The starting design is a 115-residue nanobody that sits across several strands and loops of its target, a DUF2141 domain-containing protein from Alphaproteobacteria.

Target: MKLITATAACIFALAVLSNGHAYADQVSLDVRVDNVRPDQGQVRVALYDESTWLGEPVIGQQIDSTGTSVTVRLLAPASGRYGLAAYQDINQDGRLNRNVLGMPSEPTAFSNDAPMNFGPPRFADAALDVSAPSQTVLTLR

Starting binder: QVQLVESGGALVQPGGSLRLSCAASGFTSDPELMRWYRQAPGKEREWVAGMSNVFGGISYEDSVKGRFTISRDDARNTVYLQMNSLKPEDTAVYYCNVDDGREYWGQGTQVTVSS

Structure prediction before any mutation:
Amino acid sequence: MKLITATAACIFALAVLSNGHAYADQVSLDVRVDNVRPDQGQVRVALYDESTWLGEPVIGQQIDSTGTSVTVRLLAPASGRYGLAAYQDINQDGRLNRNVLGMPSEPTAFSNDAPMNFGPPRFADAALDVSAPSQTVLTLR
Amino acid sequence: QVQLVESGGALVQPGGSLRLSCAASGFTSDPELMRWYRQAPGKEREWVAGMSNVFGGISYEDSVKGRFTISRDDARNTVYLQMNSLKPEDTAVYYCNVDDGREYWGQGTQVTVSS
């Protein structure tokens, strides 16, 4: 005769701890970079928020220029407004080379194809709303 | 043989000012990013200020905006951090950091703001 006095009633306390509200919500962004010069250094892509636009990247990635198009994945730390910038480091020196007038001499790209009117683009022109996994294209010029 | 040497850390009263210097050597060209970090006792190292030689942007951590200024001399061998209106919360070891695809760190300089 088996007599089982079973009672483990601790399960209900753990259900509150299992909800996902405590975790950070990263958002993936796949960035395809077009018009790449193959086999010439690396393509460097950086994500910025408004407060750090073109200064300190939120996150960055680099990839070898193995074709005319390359793709990187960036993980934004939260939903928000971001801008993207990329360049191809053709001289493989880890920097954007500049001509004798101090202007960039290597190909660059910005989100929304934001214009470079005698200087870097404004964040407002480059801004993307990043709220769900998504894809975008930068075209080097 | 990249080398970064910070200097200028001192003991200072609240409201005071300091200028930190980072002498950089061994680079063959301008690095992509030049930065200051700090680490307070019992805390993780945190970014304070940076300048991009790629896109020309300068940016600051929110708590230092308007008080701290990052700059670089014309020869581009020295990075500065001008710190004004110092607070006890600014007490930390300050580190110079350079990134040219690989990060380089100095040994740090101590800043102490007595309350």
């Amino acid at each position: 005769m088996k007599l089982i006095t079973a009672t483990a009633a601790c399960i209900f306390a753990l259900a509150v701890l299992s909800n996902g509200h405590a975790y950070a919500d990263q958002v993936s962004l796949d960035v395809r970079v077009d018009n790449v010069r193959p086999d010439q250094g690396q393509v460097r892509v950086a994500l910025y928020d408004e407060s750090t636009w073109l200064g300190e990247p939120v996150i960055g990635q680099q990839i070898d220029s193995t074709g005319t198009s390359v793709t990187v994945r960036l993980l934004a730390p939260a939903s928000g407004r971001y801008g993207l910038a990329a360049y191809q480091d053709i001289n493989q020196d880890g920097r954007l080379n500049r001509n004798v007038l101090g202007m960039p001499s290597e190909p660059t790209a910005f989100s929304n194809d934001a214009p470079m009117n005698f200087g870097p683009p404004r964040f407002a022109d480059a801004a993307l709303d990043v709220s769900a996994p998504s894809q975008t294209v930068l075209t080097l010029r | 043989q990249v080398q970064l040497v910070e200097s200028g850390g001192a003991l200072v009263q609240p409201g005071g000012s300091l200028r930190l210097s980072c002498a950089a050597s061994g680079f063959t060209s301008d690095p992509e990013l030049m930065r200051w970090y700090r680490q307070a006792p019992g805390k993780e190292r945190e970014w304070v200020a940076g300048m991009s030689n790629v896109f020309g942007g300068i940016s600051y951590e929110d708590s230092v905006k308007g008080r701290f200024t990052i700059s670089r001399d014309d020869a581009r061998n020295t990075v500065y951090l001008q710190m004004n209106s110092l607070k006890p919360e600014d007490t930390a070891v300050y580190y110079c950091n350079v990134d040219d695809g690989r990060e380089y760190w100095g040994q740090g300089t101590q800043v102490t703001v007595s309350s």

Residues are numbered sequentially along each chain, not by an antibody scheme. All structures and binding effects here come from computation, not measurement.

The binder's CDR2 loop supplies much of the packing. Its Phe55 lies against target Leu54, Ala85, Tyr87 and Phe110, its Val54 meets target Tyr87 and Leu96, and it makes backbone hydrogen bonds with target Arg98 and Leu54. CDR1 adds salt bridges, pairing binder Asp30, Glu32 and Arg35 with target Arg95, Arg44 and Glu56, respectively. Each mutant is made from the best design so far, called the parent.

## Phe55Leu + Ser59Glu

With Phe55Leu + Ser59Glu, the interface is predicted to be far worse than the parent's. Leucine removes the aromatic ring from a largely hydrophobic patch, while glutamate puts a charge where serine rests on target Thr52. The mutant has no reliable pose, and the two effects cannot be separated.

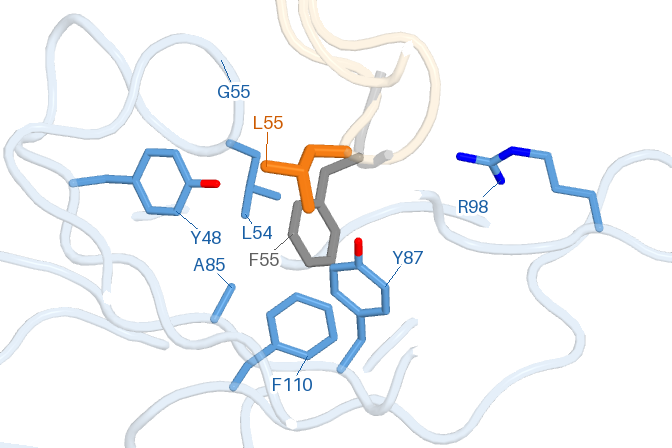
Phe55Leu laid onto the parent's pose, with the old side chain gray, the new one orange and target residues, including Leu54, Tyr87 and Phe110, blue. Throughout, dashed lines are the polar contacts of just the one model drawn; the text goes by what most predictions agree on, which may be fewer bonds.

## Arg35Ser

Set against the parent, Arg35Ser shows far inferior predicted binding. Serine is short and neutral, so it cannot replace arginine's salt bridge to target Glu56. No convincing complex emerges, which suggests that this pairing helps anchor the binder.

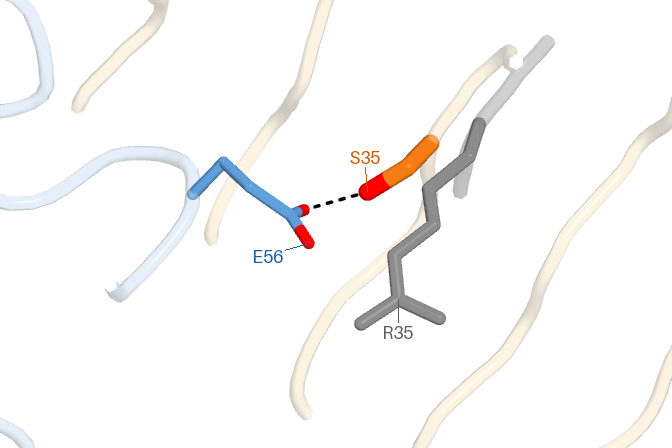
Arg35Ser beside target Glu56.

## Asn53Ile

The modelled grip of Asn53Ile neither tightens nor loosens appreciably. The backbone hydrogen bond to target Arg98 fades to a glancing contact, but the pose shifts, bringing binder Glu32 against target Tyr87 and binder Phe55 against target Thr108. Gains and losses may cancel, and the parent stays.

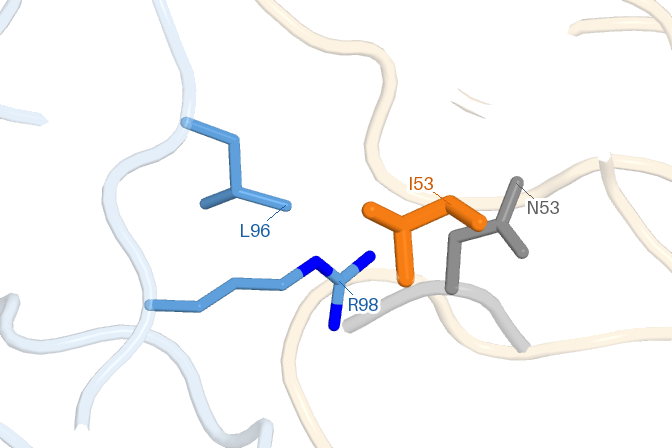
Asn53Ile near target Leu96 and Arg98.

## Gly57Pro

Given Gly57Pro, the nanobody is expected to bind far worse. In the parent, this glycine's backbone hydrogen bonds to that of target Leu54, whereas the mutant cannot be placed with confidence. Proline's rigid ring may force CDR2 out of a shape that fits.

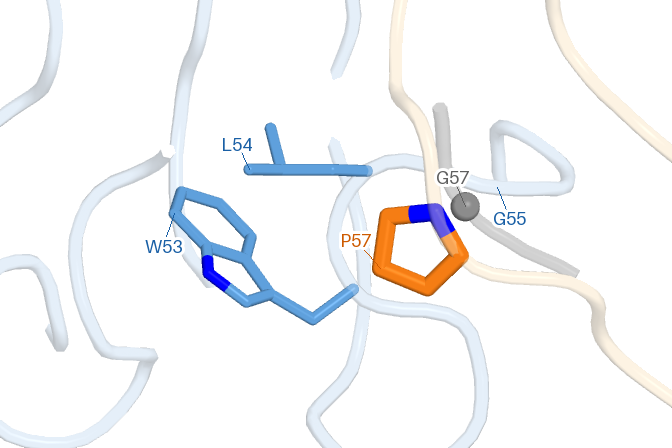
Gly57Pro laid onto the parent's pose by target Trp53, Leu54 and Gly55.

## Asn53Asp + Ser59Asp

The predicted interface of Asn53Asp + Ser59Asp falls far below the parent's. Both edits add negative charge to CDR2, one at the backbone bond to target Arg98 and the other against target Thr52. Repulsion between binder Asp59 and target Glu56 is plausible, but with paired edits and no dependable pose, it remains a guess.

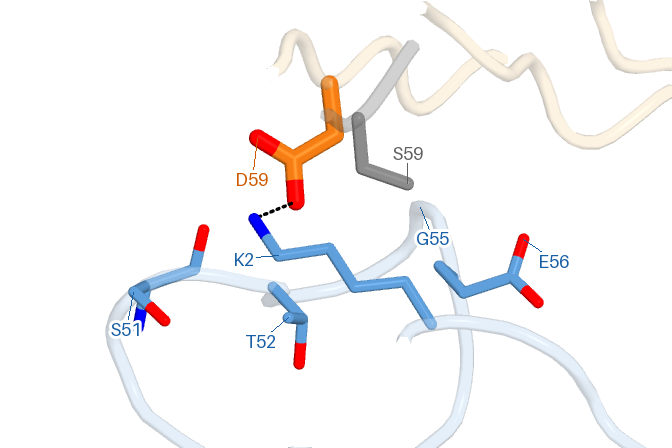
Ser59Asp with target Ser51, Thr52, Gly55 and Glu56.

## Arg35Lys + Ser59Leu

Compared with the parent, Arg35Lys + Ser59Leu is far inferior in computed binding. Lysine keeps the charge that pairs with target Glu56 but lacks arginine's reach and forked hydrogen-bonding tip. Leucine adds nonpolar bulk beside target Thr52. Either could explain why no clear pose forms.

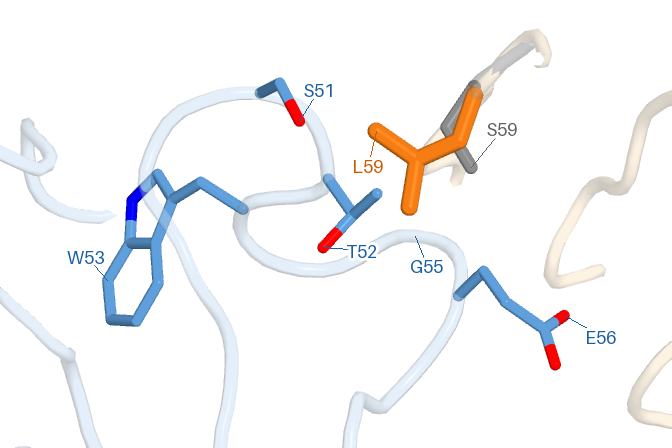
Ser59Leu overlaid on the parent's pose near target Thr52, Trp53 and Glu56.

## Leu33Tyr

Leu33Tyr loosens the predicted grip. This CDR1 tyrosine keeps leucine's packing against target Pro57 and adds a hydrogen bond to target Tyr48, while binder Glu32 gains one to target Tyr87. The contacts do not explain the decline, a reminder that extra hydrogen bonds need not improve a design.

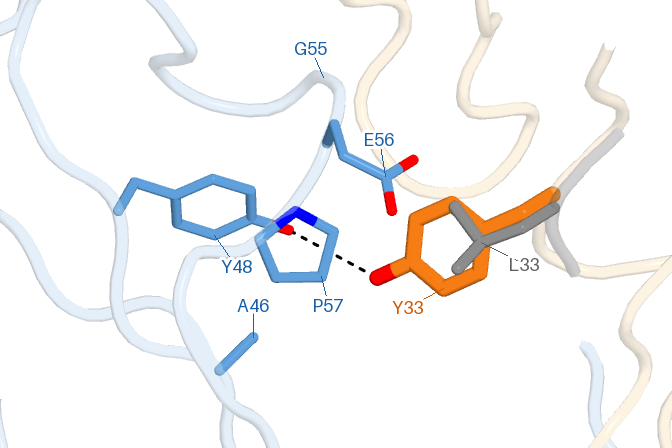
Leu33Tyr with target Tyr48, Glu56 and Pro57.

## Gly57Gln

If the binder receives Gly57Gln, it is predicted to bind better. Glycine's backbone hydrogen bond with target Leu54 gives way to glutamine packing against the same residue. Binder Trp47, in the framework, gains contact with target Thr52, while binder Phe55 loses touch with target Tyr87. The new packing seems to outweigh the losses, and glutamine provides it without proline's backbone constraint. This mutant becomes the parent.

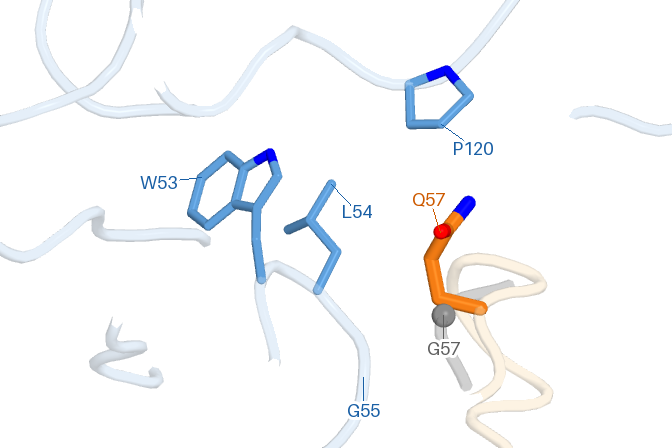
Gly57Gln among target Trp53, Leu54, Gly55 and Pro120.

## Phe55Ala

The computed Phe55Ala interface is much poorer than that of the new parent. A methyl group can hardly cover the surface that phenylalanine occupies on target Leu54, Ala85 and Phe110. The lack of a credible pose suggests that this packing is central.

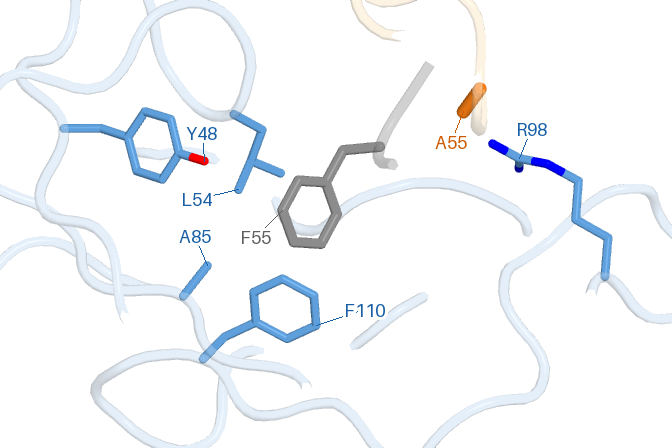
Phe55Ala laid onto the parent's pose amid target Leu54, Ala85 and Phe110.

## Ser59His

Next to the parent, Ser59His has inferior predicted binding. Serine touches target Thr52 and hydrogen bonds to the backbone of target Glu56. Histidine bonds instead to the target backbone at Ser51, Thr52 and Trp53, and leans on Thr52 and Gly55. Meanwhile, binder Trp47 loses its packing against target Thr52 and its hydrogen bond to target Glu56. The larger residue may make its contacts at its neighbour's expense.

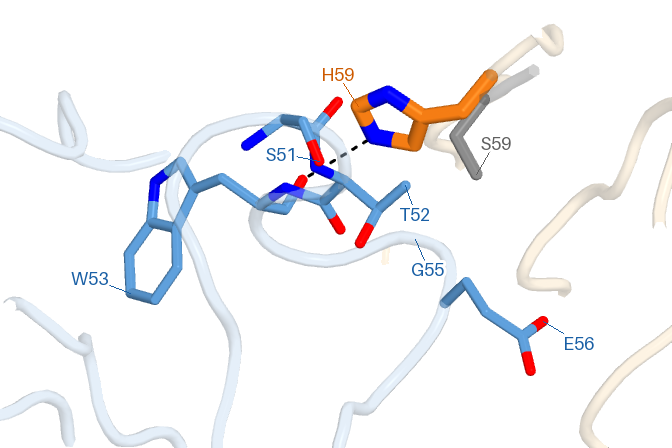
Ser59His along target Ser51, Thr52, Trp53, Gly55 and Glu56.

## Leu33Phe + Gly101Asn

The computed grip of Leu33Phe + Gly101Asn loosens sharply. One edit enlarges the side chain resting on target Pro57, and the other replaces a CDR3 glycine that only grazes target Arg44 and Gln62. Crowding or lost flexibility could be responsible, but there is no trustworthy pose to consult.

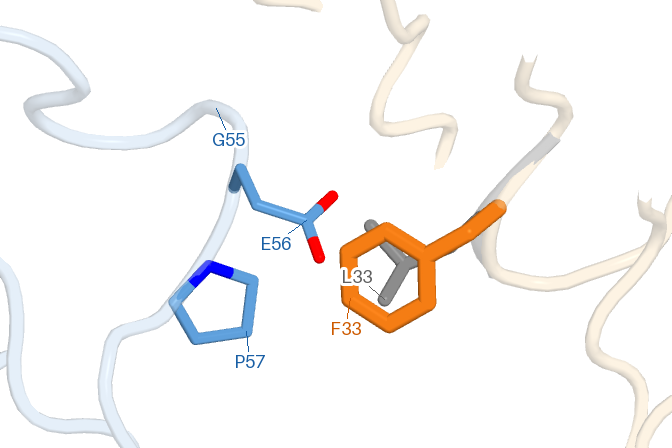
Leu33Phe beside target Gly55, Glu56 and Pro57.

## Thr28Tyr

With Thr28Tyr, the nanobody is expected to bind far worse. This CDR1 threonine has no consistent contact with the target, yet its replacement leaves the binder's placement uncertain. Lost contacts cannot account for that, although a bulky ring might disturb the loop.

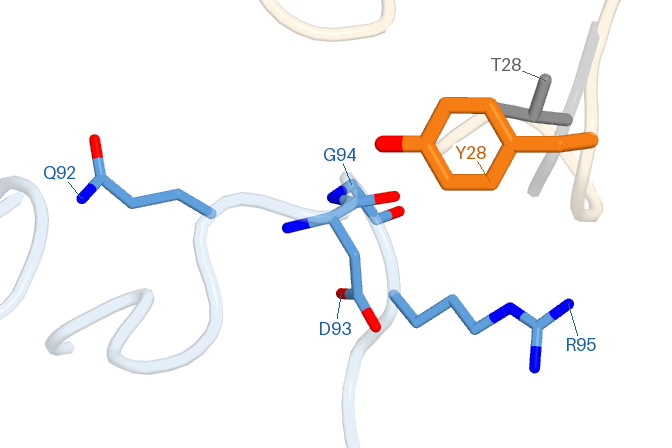
Thr28Tyr overlaid on the parent's pose near target Gln92, Asp93, Gly94 and Arg95.

## Phe55Leu

Phe55Leu alone gives a predicted interface far worse than the parent's. Leucine is hydrophobic, but no firm pose survives when it replaces the ring against target Leu54, Ala85 and Phe110. The patch appears to need size or a broad, flat face as well.

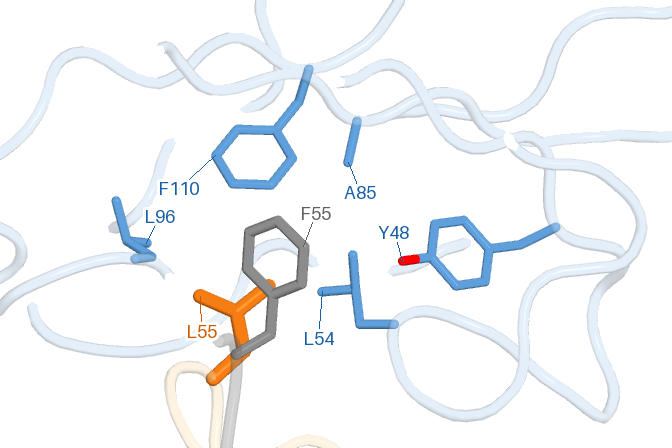
Phe55Leu among target Tyr48, Leu54, Ala85, Leu96 and Phe110.

## Arg35Asn

Weighed against the parent, Arg35Asn is far inferior in modelled binding. Asparagine can form hydrogen bonds but has neither the length nor the charge for the salt bridge to target Glu56. As with serine, no reliable complex forms, strengthening the case for arginine as an anchor.

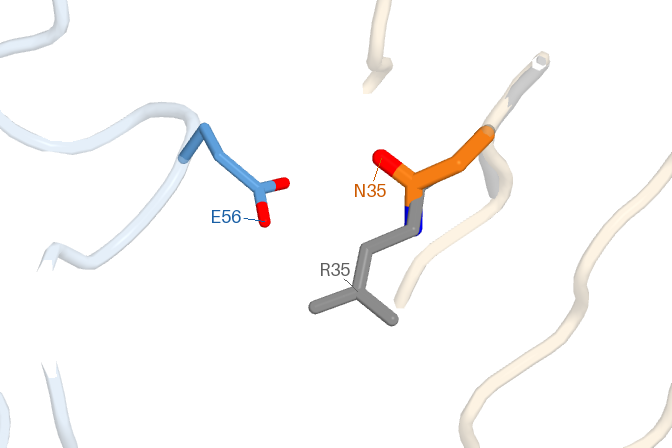
Arg35Asn laid onto the parent's pose beside target Glu56.

## Val54Thr + Phe55Tyr

The predicted grip slackens greatly with Val54Thr + Phe55Tyr. Each edit brings a hydroxyl into nonpolar packing, the first against target Tyr87 and Leu96, the second against target Leu54, Ala85 and Phe110. Burying these groups may be costly, but the pose is unresolved and neither edit can be singled out.

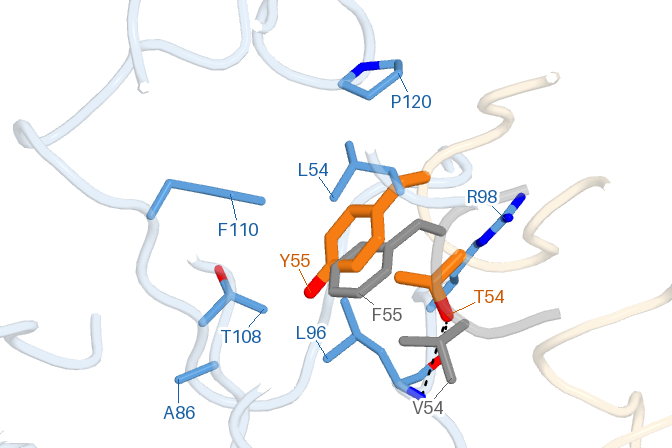
Val54Thr and Phe55Tyr with target Leu54, Leu96, Thr108 and Phe110.

## Glu32Val + Phe55Met

Given Glu32Val + Phe55Met, the binder is expected to hold the target far less well. Valine cannot keep the salt bridge to target Arg44, and methionine offers a flexible chain where a ring meets the hydrophobic patch. Either loss, or both, could leave this mutant without a settled pose.

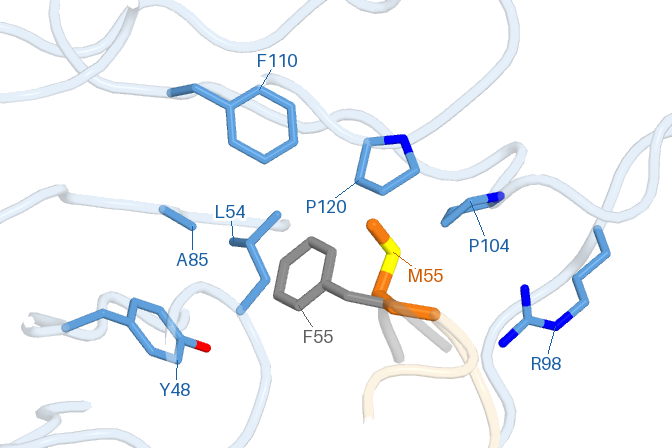
Phe55Met overlaid on the parent's pose near target Leu54, Ala85 and Phe110.

## Phe55Trp

The modelled Phe55Trp interface is better than the parent's. Tryptophan keeps the contacts with target Leu54, Ala85 and Phe110 and extends to target Ala86, Tyr87, Leu96 and Thr108. It also hydrogen bonds to target Tyr48. Its larger ring system seems to fill the site more completely while offering an NH group to a polar partner. The edit joins Gly57Gln in the parent.

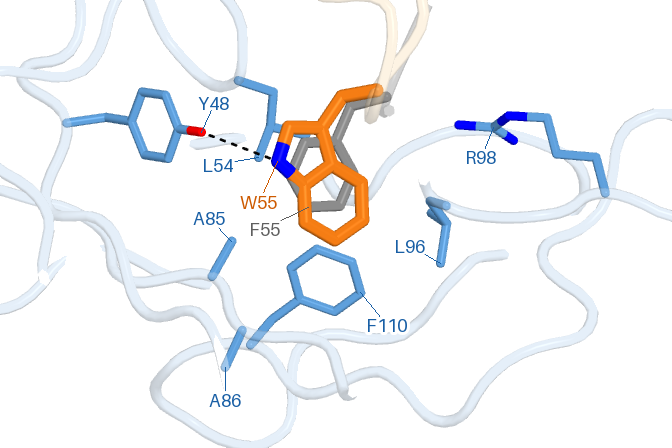
Phe55Trp among target Tyr48, Leu54, Ala85, Ala86, Leu96 and Phe110.

## Asn53Leu + Asp100Glu

Set against that parent, Asn53Leu + Asp100Glu shows superior predicted binding. Binder Asn53 by now has no stable target contact, and with leucine the backbone hydrogen bond to target Arg98 returns. Binder Trp55 also reaches target Pro104. In CDR3, Glu100 merely brushes target Arg44, as aspartate does. The new contacts suggest a small adjustment of CDR2, but neither edit is tested alone, so they share the credit and both are kept.

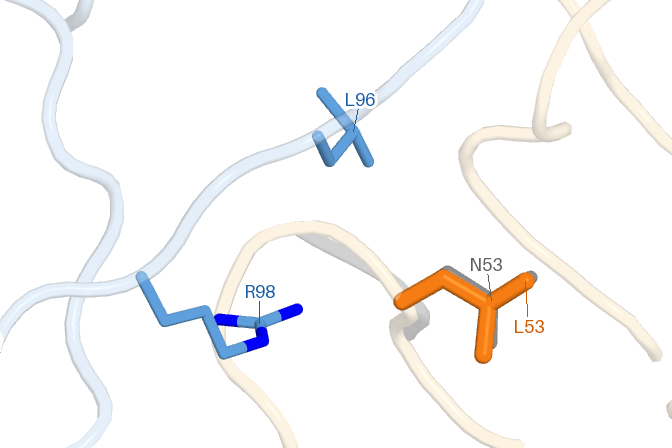
Asn53Leu beside target Leu96 and Arg98.

## What this target wants

The best design carries Asn53Leu + Phe55Trp + Gly57Gln + Asp100Glu. It is predicted to bind far better than the start, though confidence in its modelled interface is only moderate.

Final binder: QVQLVESGGALVQPGGSLRLSCAASGFTSDPELMRWYRQAPGKEREWVAGMSLVWGQISYEDSVKGRFTISRDDARNTVYLQMNSLKPEDTAVYYCNVDEGREYWGQGTQVTVSS

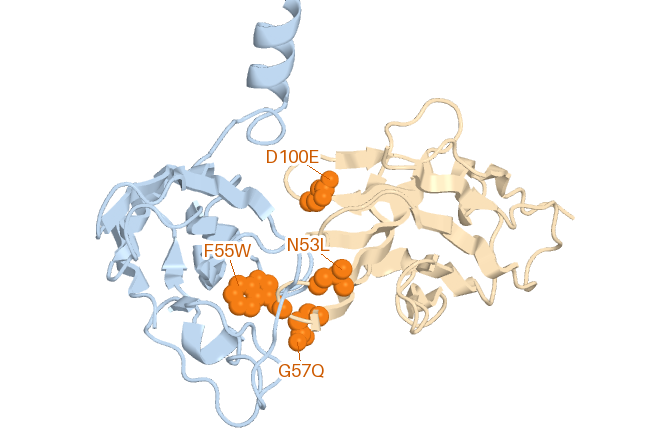
The final complex, with the target pale blue, the binder pale orange and side chains that differ from the start as orange spheres.

The predictions favor a large aromatic residue at binder position 55, preferably tryptophan, which spans the target's hydrophobic patch and hydrogen bonds to its Tyr48. They also favor arginine at binder position 35, facing target Glu56. Around these anchors, the preferred binder has glutamine at 57 against target Leu54, a small serine at 59 alongside its own Trp47, and leucine at 33 on target Pro57. Binder Leu53 and Glu100 are supported as a pair. Binder Glu32 and Val54 retain a salt bridge and nonpolar packing, respectively, though neither is tested alone.

In the binder, the predictions argue against smaller aliphatic residues at 55, short neutral ones at 35, proline at 57, histidine at 59 and tyrosine at 28 or 33. Acidic residues or leucine at 59 also look risky, but appear only alongside other edits.